Student: The target is the 50S ribosomal protein L7ae-like protein from Clostridiaceae: MLDNKSNKIVGVKQSVKLLKSLQNYANLKIYVANDAEIGVIKPLVELAKCKQLEVNYVATMKELGQLCEIDVGAAAALILE

The starting antibody Fv, with VH and VL each numbered sequentially, is: VH: QVQLVQSGAEVKKPGSSVKVSCKASGGTSKNLIISWVRQAPGQGLEWMGWININLDLTNYAQKFQGRVIITADESSNTAYMELNSLKSEDTAVYYCAKISFLSDPSGSTPSVPALDIWGQGTMVTVSS VL: DIVLTQTPLSLPVSLGDQASISCRSSQSLLSSFGYTRLHWYLQKPGQSPKLLIYKVSNRASGVPDRFSGSGSGTDFTLKISRVEAEDLGVYFCSQGDSPMRYTFGAGTKLELK

In silico complex, binder last:
Amino acid sequence: MLDNKSNKIVGVKQSVKLLKSLQNYANLKIYVANDAEIGVIKPLVELAKCKQLEVNYVATMKELGQLCEIDVGAAAALILE
Amino acid sequence: QVQLVQSGAEVKKPGSSVKVSCKASGGTSKNLIISWVRQAPGQGLEWMGWININLDLTNYAQKFQGRVIITADESSNTAYMELNSLKSEDTAVYYCAKISFLSDPSGSTPSVPALDIWGQGTMVTVSS
Amino acid sequence: DIVLTQTPLSLPVSLGDQASISCRSSQSLLSSFGYTRLHWYLQKPGQSPKLLIYKVSNRASGVPDRFSGSGSGTDFTLKISRVEAEDLGVYFCSQGDSPMRYTFGAGTKLELK
């Protein structure tokens, strides 16, 4: 769950877990990195398709990590915008 | 280098449908994202939507939502665009284009998606 | 929702002239990452469009240095320092946002006087 101190969830497993628990997706953006392994991001992508949510692309895991303001790369993230 | 080859020209009657193919060859096929853009005679470019062939993930322009269906066959690296309920104003050249993420020389700003590699175009004529 | 307005729609030139094409956006194209999502394409007669300039000022592979792009926010310019016959055609500005939704200007036809 996104709390009042963070507007970001980083990682495929955490993103899948949050999406399964939510009933409202307003202002929620789903990001995946274009250089992430397909098999790693596929569970999140399939869940997004099932829920009719848009998936946004960032060029690399490094760049997605920068968007999430962390020192490491990220394959996927949910960001409240 | 990726190359995009499209199916041949088509002549259609109003009310029918058309399905244009776009086969990607060369390069790697990982996260291959194909966009569709059309151009009516003497007119500008209109973006229709894209598909990630490897994830079967699509995004459609609002104008074409409900009339266009973009699909793919991953085993042949081929994307398809089907446009339904054709009208004379749908007469156009239909292009496929591969989205590439392009970096700047400094590397100080994020890479951007751009319609980098284009197919040869497919003329679709809708005449009564 | 973003509208790109190109001026002029037709630009007659003589070979060797300097040419300047304007693109104005209905809203700022500056991303939260500080880059600007404005690209230029050239469509020569009878050909598919080709990417010319991306991210305002970066020339695509194989594009001669007589082409330059500039601008910020909502106002952008493409310049050709000395027009050659191979430069004739229609120039389109475009923007693409996340998730890669594209819009195009109406085009500027660069043609001989």

Tutor: All the structures and outcomes here are computed predictions, with no binding measurements behind them.

Student: What does VH S111→R do?

Tutor: The modelled interaction stays about the same. In CDR-H3, the serine hydrogen-bonds to target E63 through both backbone and side chain. Arginine gives that up for a salt bridge with target D35, apparently an even trade between acidic partners. The starting design remains the reference for comparison.

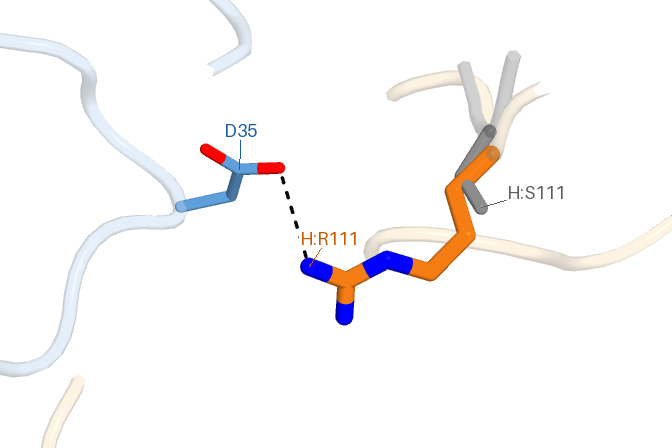
VH S111→R near target D35, with the old side chain gray, the new one orange and the target blue. Dashes in these pictures mark polar contacts in a single prediction; the description keeps to bonds found in a majority of the models.

Student: What about VH K30→R together with VH F101→Y?

Tutor: The modelled interaction gets weaker. In CDR-H1, the lysine's salt bridge with target E37 is lost, and arginine only grazes target I38. In CDR-H3, phenylalanine lies against target N34, Y57 and A59, whereas tyrosine leaves Y57 for D35 and hydrogen-bonds to the A59 backbone. The binder shifts, and VH I33 and N52 also lose target Y57. Either substitution could be responsible, and neither is kept.

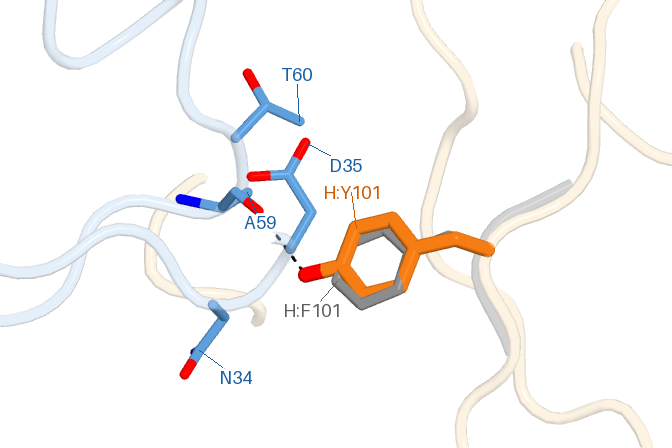
VH F101→Y with target N34, D35, A59 and T60.

Student: And VH D56→W?

Tutor: The predicted strength hardly moves. This CDR-H2 residue bonds to target K49 through its backbone, which tryptophan can do just as well. That probably explains why such a different side chain is tolerated. The reference keeps aspartate.

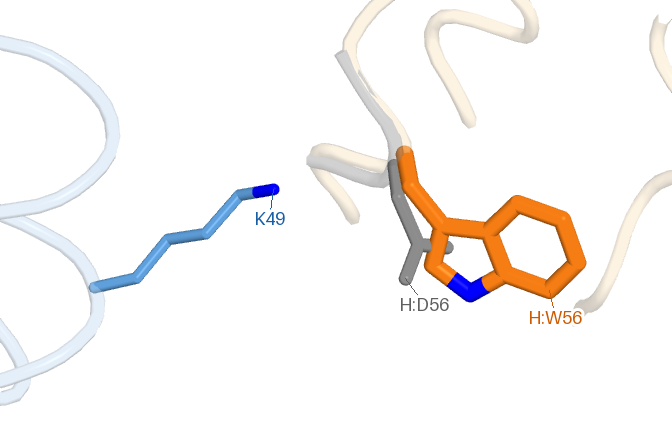
VH D56→W beside target K49.

Student: How does the variant with VH L57→F and VH F101→V fare?

Tutor: Its modelled interaction is far weaker, and the binder cannot be placed reliably. In the reference, VH L57 of CDR-H2 nestles among target V45, K49, V55 and Y57. A ring might crowd that space, while valine might underfill the site of VH F101, but the two effects cannot be separated. Both substitutions are dropped.

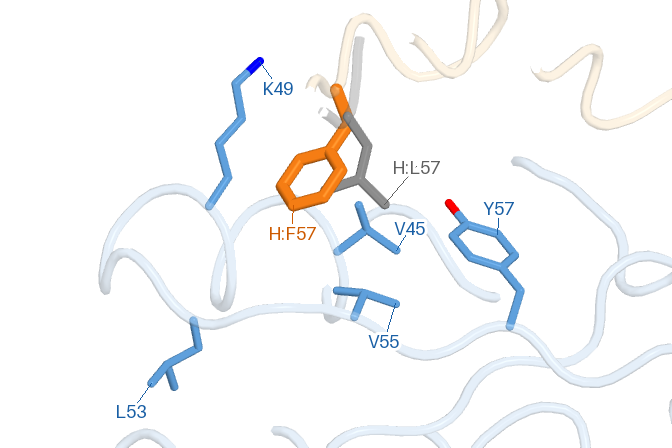
VH L57→F among target V45, K49, L53, V55 and Y57.

Student: What happens with VL F33→G?

Tutor: The predicted interaction weakens sharply, leaving no trustworthy arrangement of the complex. This CDR-L1 phenylalanine rests on L67 in a target helix. Glycine removes the hydrophobic side chain and may also loosen the loop, so either effect could contribute. Phenylalanine stays.

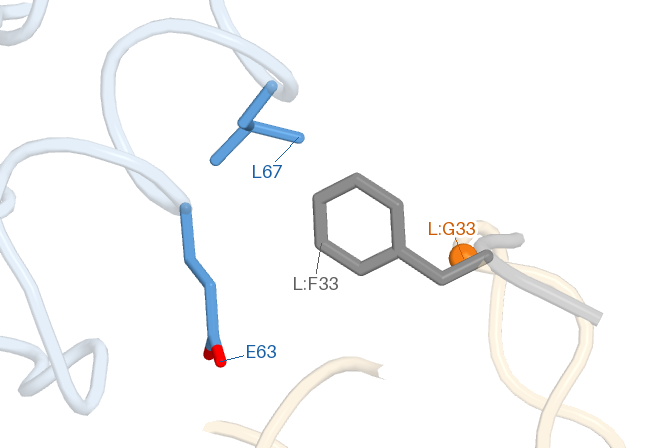
VL F33→G laid onto the reference pose, with target E63 and L67.

Student: Suppose VH F101→Y is paired with VL P99→T?

Tutor: That gives a weaker modelled interaction. The CDR-L3 proline sits against target E54 and N56, while threonine merely brushes target Y57. The tyrosine again bonds to the target A59 backbone and leaves Y57, the binder again moves, and VH S111 loses target E63. The repetition casts suspicion on the added hydroxyl, although neither variant isolates it. The reference is unchanged.

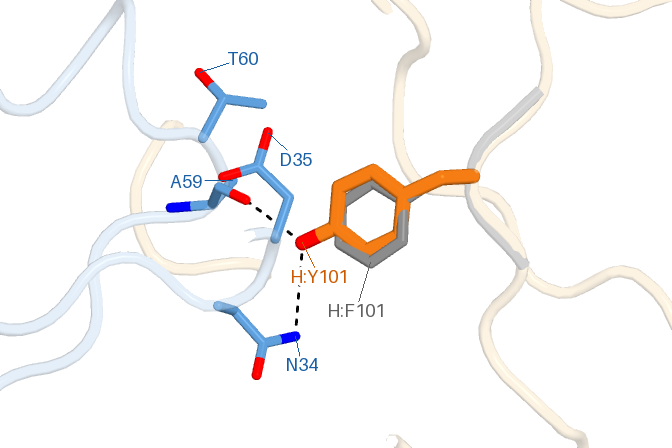
VH F101→Y in this variant, with target N34, D35, A59 and T60.

Student: What about VH S111→G with VL S98→Q?

Tutor: The modelled interaction gets stronger, and this variant becomes the reference. Glycine loses the side-chain hydrogen bond to target E63 but retains the backbone one. In CDR-L3, serine's hydrogen bond to target N56 gives way to a glutamine that lies along N56 and bonds to the target Y57 backbone. Its longer reach may help, but the gain belongs to the pair.

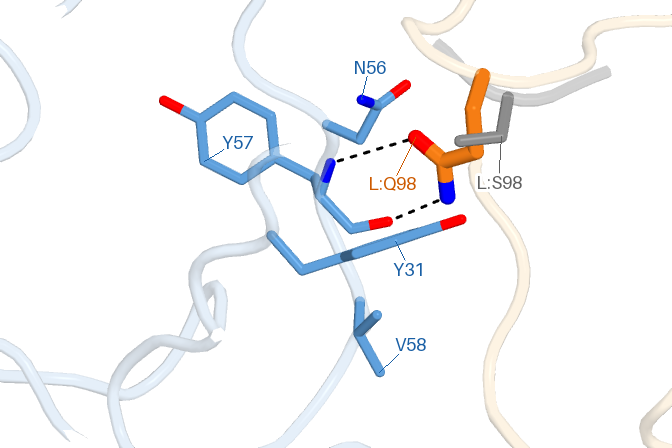
VL S98→Q with target Y31, N56, Y57 and V58.

Student: From there, what does VH G111→L do?

Tutor: It makes the predicted interaction much weaker. The backbone bond to target E63 disappears, and leucine only skims target D35 and T60. A hydrophobic side chain probably has little to offer these polar neighbours in exchange. Glycine is retained.

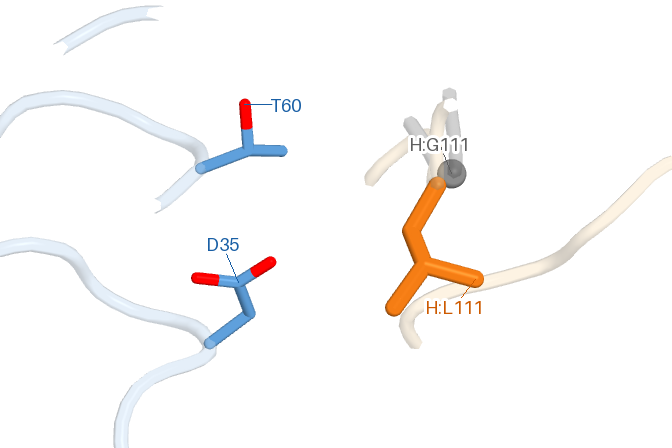
VH G111→L near target D35 and T60.

Student: And VL P99→S?

Tutor: The modelled interaction becomes far stronger, so the serine joins the reference. It actually makes less contact with target E54 and N56 than proline does. However, neighbouring VL Q98 now leans on target Y31, and its bond to target Y57 becomes backbone to backbone. Removing the proline ring plausibly frees CDR-L3 to line up with that target strand. Threonine also removes the ring, but its variant carries VH F101→Y and lacks VL Q98, so the cases are not directly comparable.

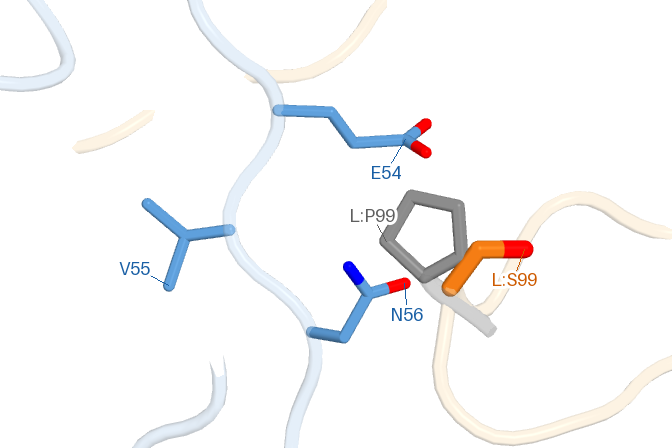
VL P99→S beside target E54, V55 and N56.

Student: What comes of VH I33→M?

Tutor: There is no appreciable change in the modelled interaction. Both side chains reach from CDR-H1 to target Y57, which suggests that either hydrophobic shape can cover the ring. The reference keeps isoleucine.

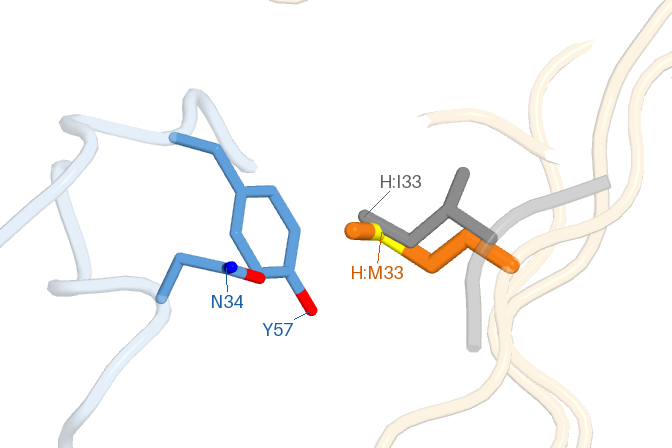
VH I33→M with target N34 and Y57.

Student: How about VH P110→K?

Tutor: The predicted interaction holds level. The CDR-H3 proline hardly reaches target E63, and lysine lies against it without forming a salt bridge, despite their opposite charges. Meanwhile VH L57 loses contact with target Y57, perhaps offsetting any gain. Lysine is not carried forward.

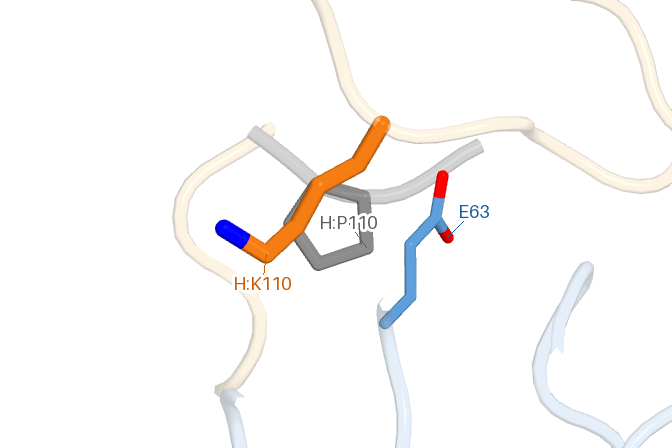
VH P110→K beside target E63.

Student: What if VH P110→Y comes with VL R101→Y?

Tutor: Then the modelled interaction weakens. The VH tyrosine settles against target E63 and L67 and bonds to the L67 backbone. In CDR-L3, though, the arginine's salt bridge with target E54 is gone, and VL Q98 leaves target Y31. Those losses may outweigh the gains, which include a salt bridge from VH K30 to target E37. Neither substitution is isolated, and neither is kept.

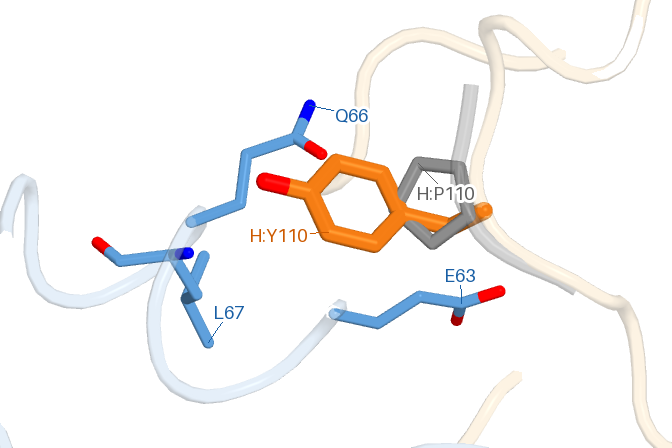
VH P110→Y with target E63, Q66 and L67.

Student: And VH I33→L with VH N54→S?

Tutor: The modelled strength is much as before. Leucine takes over the contact with target Y57, and serine, in CDR-H2, touches target I38 as asparagine does. These conservative substitutions seem to do the same jobs, and the reference stands.

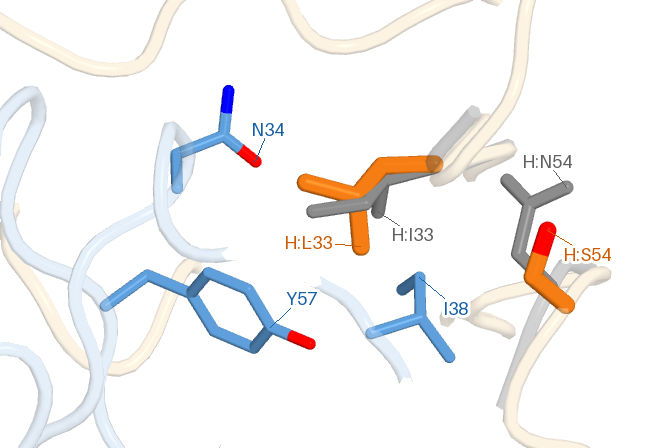
VH I33→L and VH N54→S with target N34, I38 and Y57.

Student: What does VH G111→N give?

Tutor: A far weaker predicted interaction, so glycine stays. Like leucine, asparagine loses the backbone bond to target E63, and it scarcely meets target T60. Polarity alone is evidently no remedy. Nor is size a full explanation, since arginine is tolerated in the starting design. The position may need to hold an acidic partner, as glycine and serine do with target E63 and arginine does with target D35.

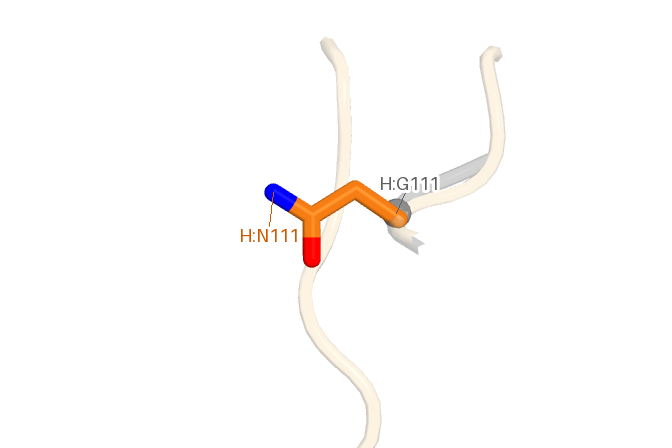
VH G111→N, with no target residue close enough to be drawn.

Student: How does VH L55→S turn out?

Tutor: The modelled interaction loses a great deal of strength. This CDR-H2 leucine spans I38, K42 and V45 on a target helix, and its backbone bonds to target K49. Serine retains only the I38 contact. VH D56 also loses target K49, and VH I33 and N52 lose target Y57, so the leucine's hydrophobic bulk probably seats the surrounding region. It remains in the reference.

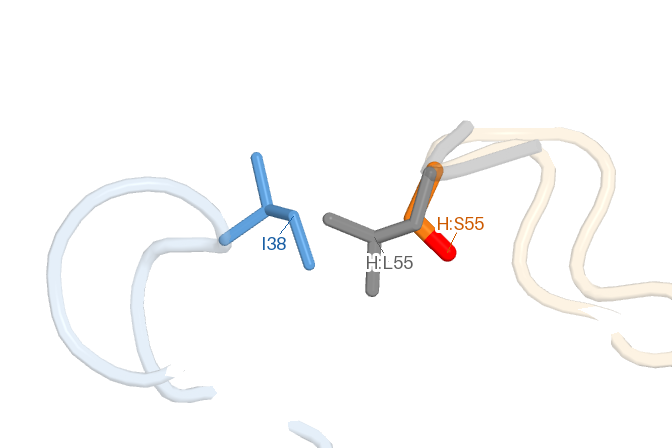
VH L55→S near target I38.

Student: What about VH N31→Q?

Tutor: The predicted interaction is essentially unchanged. In CDR-H1, asparagine touches target N34 and bonds to its backbone. Glutamine adds bonds to target Y57 and to the backbone of target A33 and A36, and VH K30 gains a salt bridge with target E37. VL R101 loses its bridge to target E54, but the contacts do not clearly explain why the additions bring no benefit. Asparagine is kept.

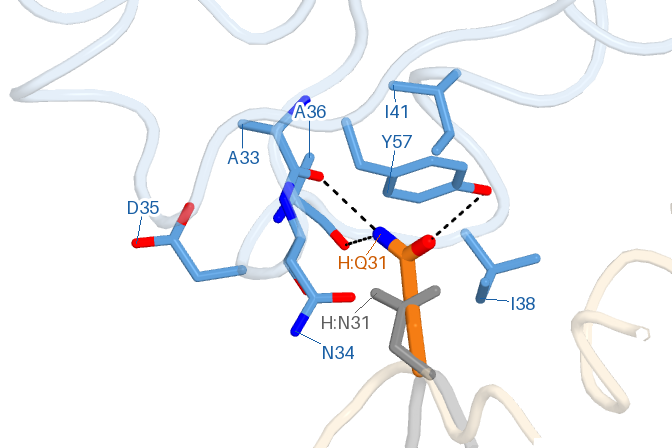
VH N31→Q with target A33, N34, D35, A36, I38, I41 and Y57.

Student: And VH F101→R?

Tutor: The modelled interaction gets much weaker. Phenylalanine covers target N34, Y57, V58 and A59, whereas arginine turns to D35 and the N34 backbone. The binder shifts, separating VH I33 from target Y57 and VH N59 from target E54. A flexible, charged side chain seems a poor replacement for a ring on this largely nonpolar patch, and it is not adopted.

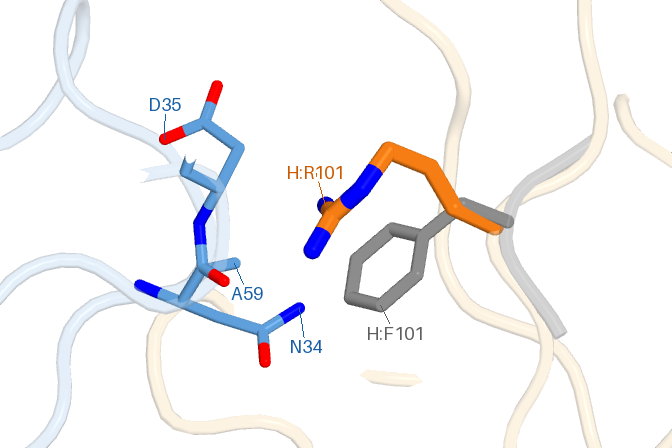
VH F101→R with target N34, D35 and A59.

Student: What happens with VH F101→Y and VL Q98→W?

Tutor: The predicted interaction is far weaker, with no dependable pose from which to read new contacts. Tryptophan might be too bulky where VL Q98 fits against target Y31 and Y57, and the tyrosine also appears in the earlier weakened variants. Their shares are unknown, and both are dropped.

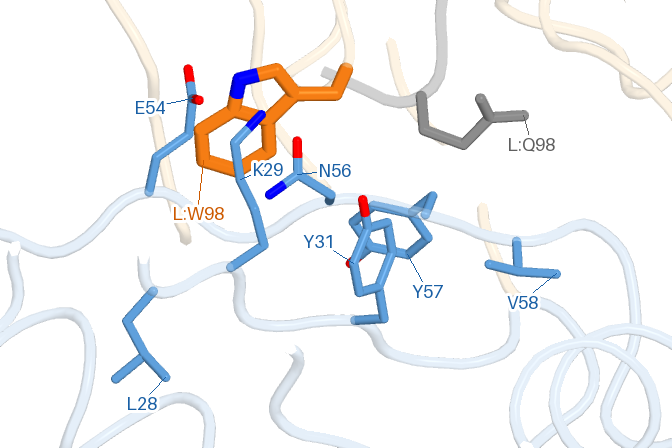
VL Q98→W laid onto the reference pose, with target residues including Y31, N56, Y57 and V58.

Student: Which design is the best overall?

Tutor: The one carrying VH S111→G, VL S98→Q and VL P99→S. Its modelled interaction is far stronger than that of the starting design, and its interface is predicted with confidence. Its sequence is: VH: QVQLVQSGAEVKKPGSSVKVSCKASGGTSKNLIISWVRQAPGQGLEWMGWININLDLTNYAQKFQGRVIITADESSNTAYMELNSLKSEDTAVYYCAKISFLSDPSGSTPGVPALDIWGQGTMVTVSS VL: DIVLTQTPLSLPVSLGDQASISCRSSQSLLSSFGYTRLHWYLQKPGQSPKLLIYKVSNRASGVPDRFSGSGSGTDFTLKISRVEAEDLGVYFCSQGDQSMRYTFGAGTKLELK

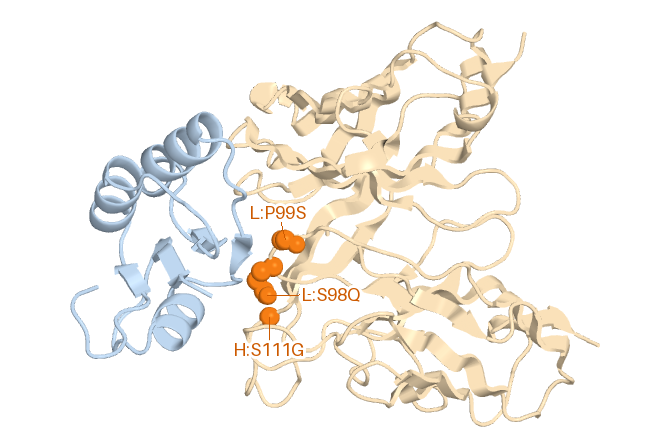
The whole final complex, with the target pale blue, the binder pale orange and the side chains that differ from the start as orange spheres.

Student: So what does this target want from a binder?

Tutor: The predictions favor a binder that surrounds target Y57 with hydrophobic side chains, here VH I33, W50, L57 and F101 and VL M100, plus a hydrogen bond from VH N52. On the flanks, they favor leucine at VH 55 against the target helix bearing I38, K42 and V45, and phenylalanine at VL 33 against target Y31, V58 and L67.

Backbone fit appears to matter too. Glutamine at VL 98 followed by serine pairs CDR-L3 with the target Y57 backbone, and glycine at VH 111 keeps a backbone bond to target E63. VH N59 and VL R101 supply polar and positively charged partners for target E54.

There is room for variation, without predicted gain, in the substitutions tried at VH 31, 33, 54 and 56, and in lysine at VH 110. The predictions argue against stripping the hydrophobic bulk from VH L55 or VL F33, and against leucine or asparagine at VH 111. They also favor keeping VH F101, since every variant replacing it has a weaker modelled interaction, though only arginine is tried alone. Aromatic replacements at VH 57, VL 98 and VL 101 are suspect on the evidence of paired substitutions only. Extra contacts at the edge seem to count for less than a well-seated grip around target Y57.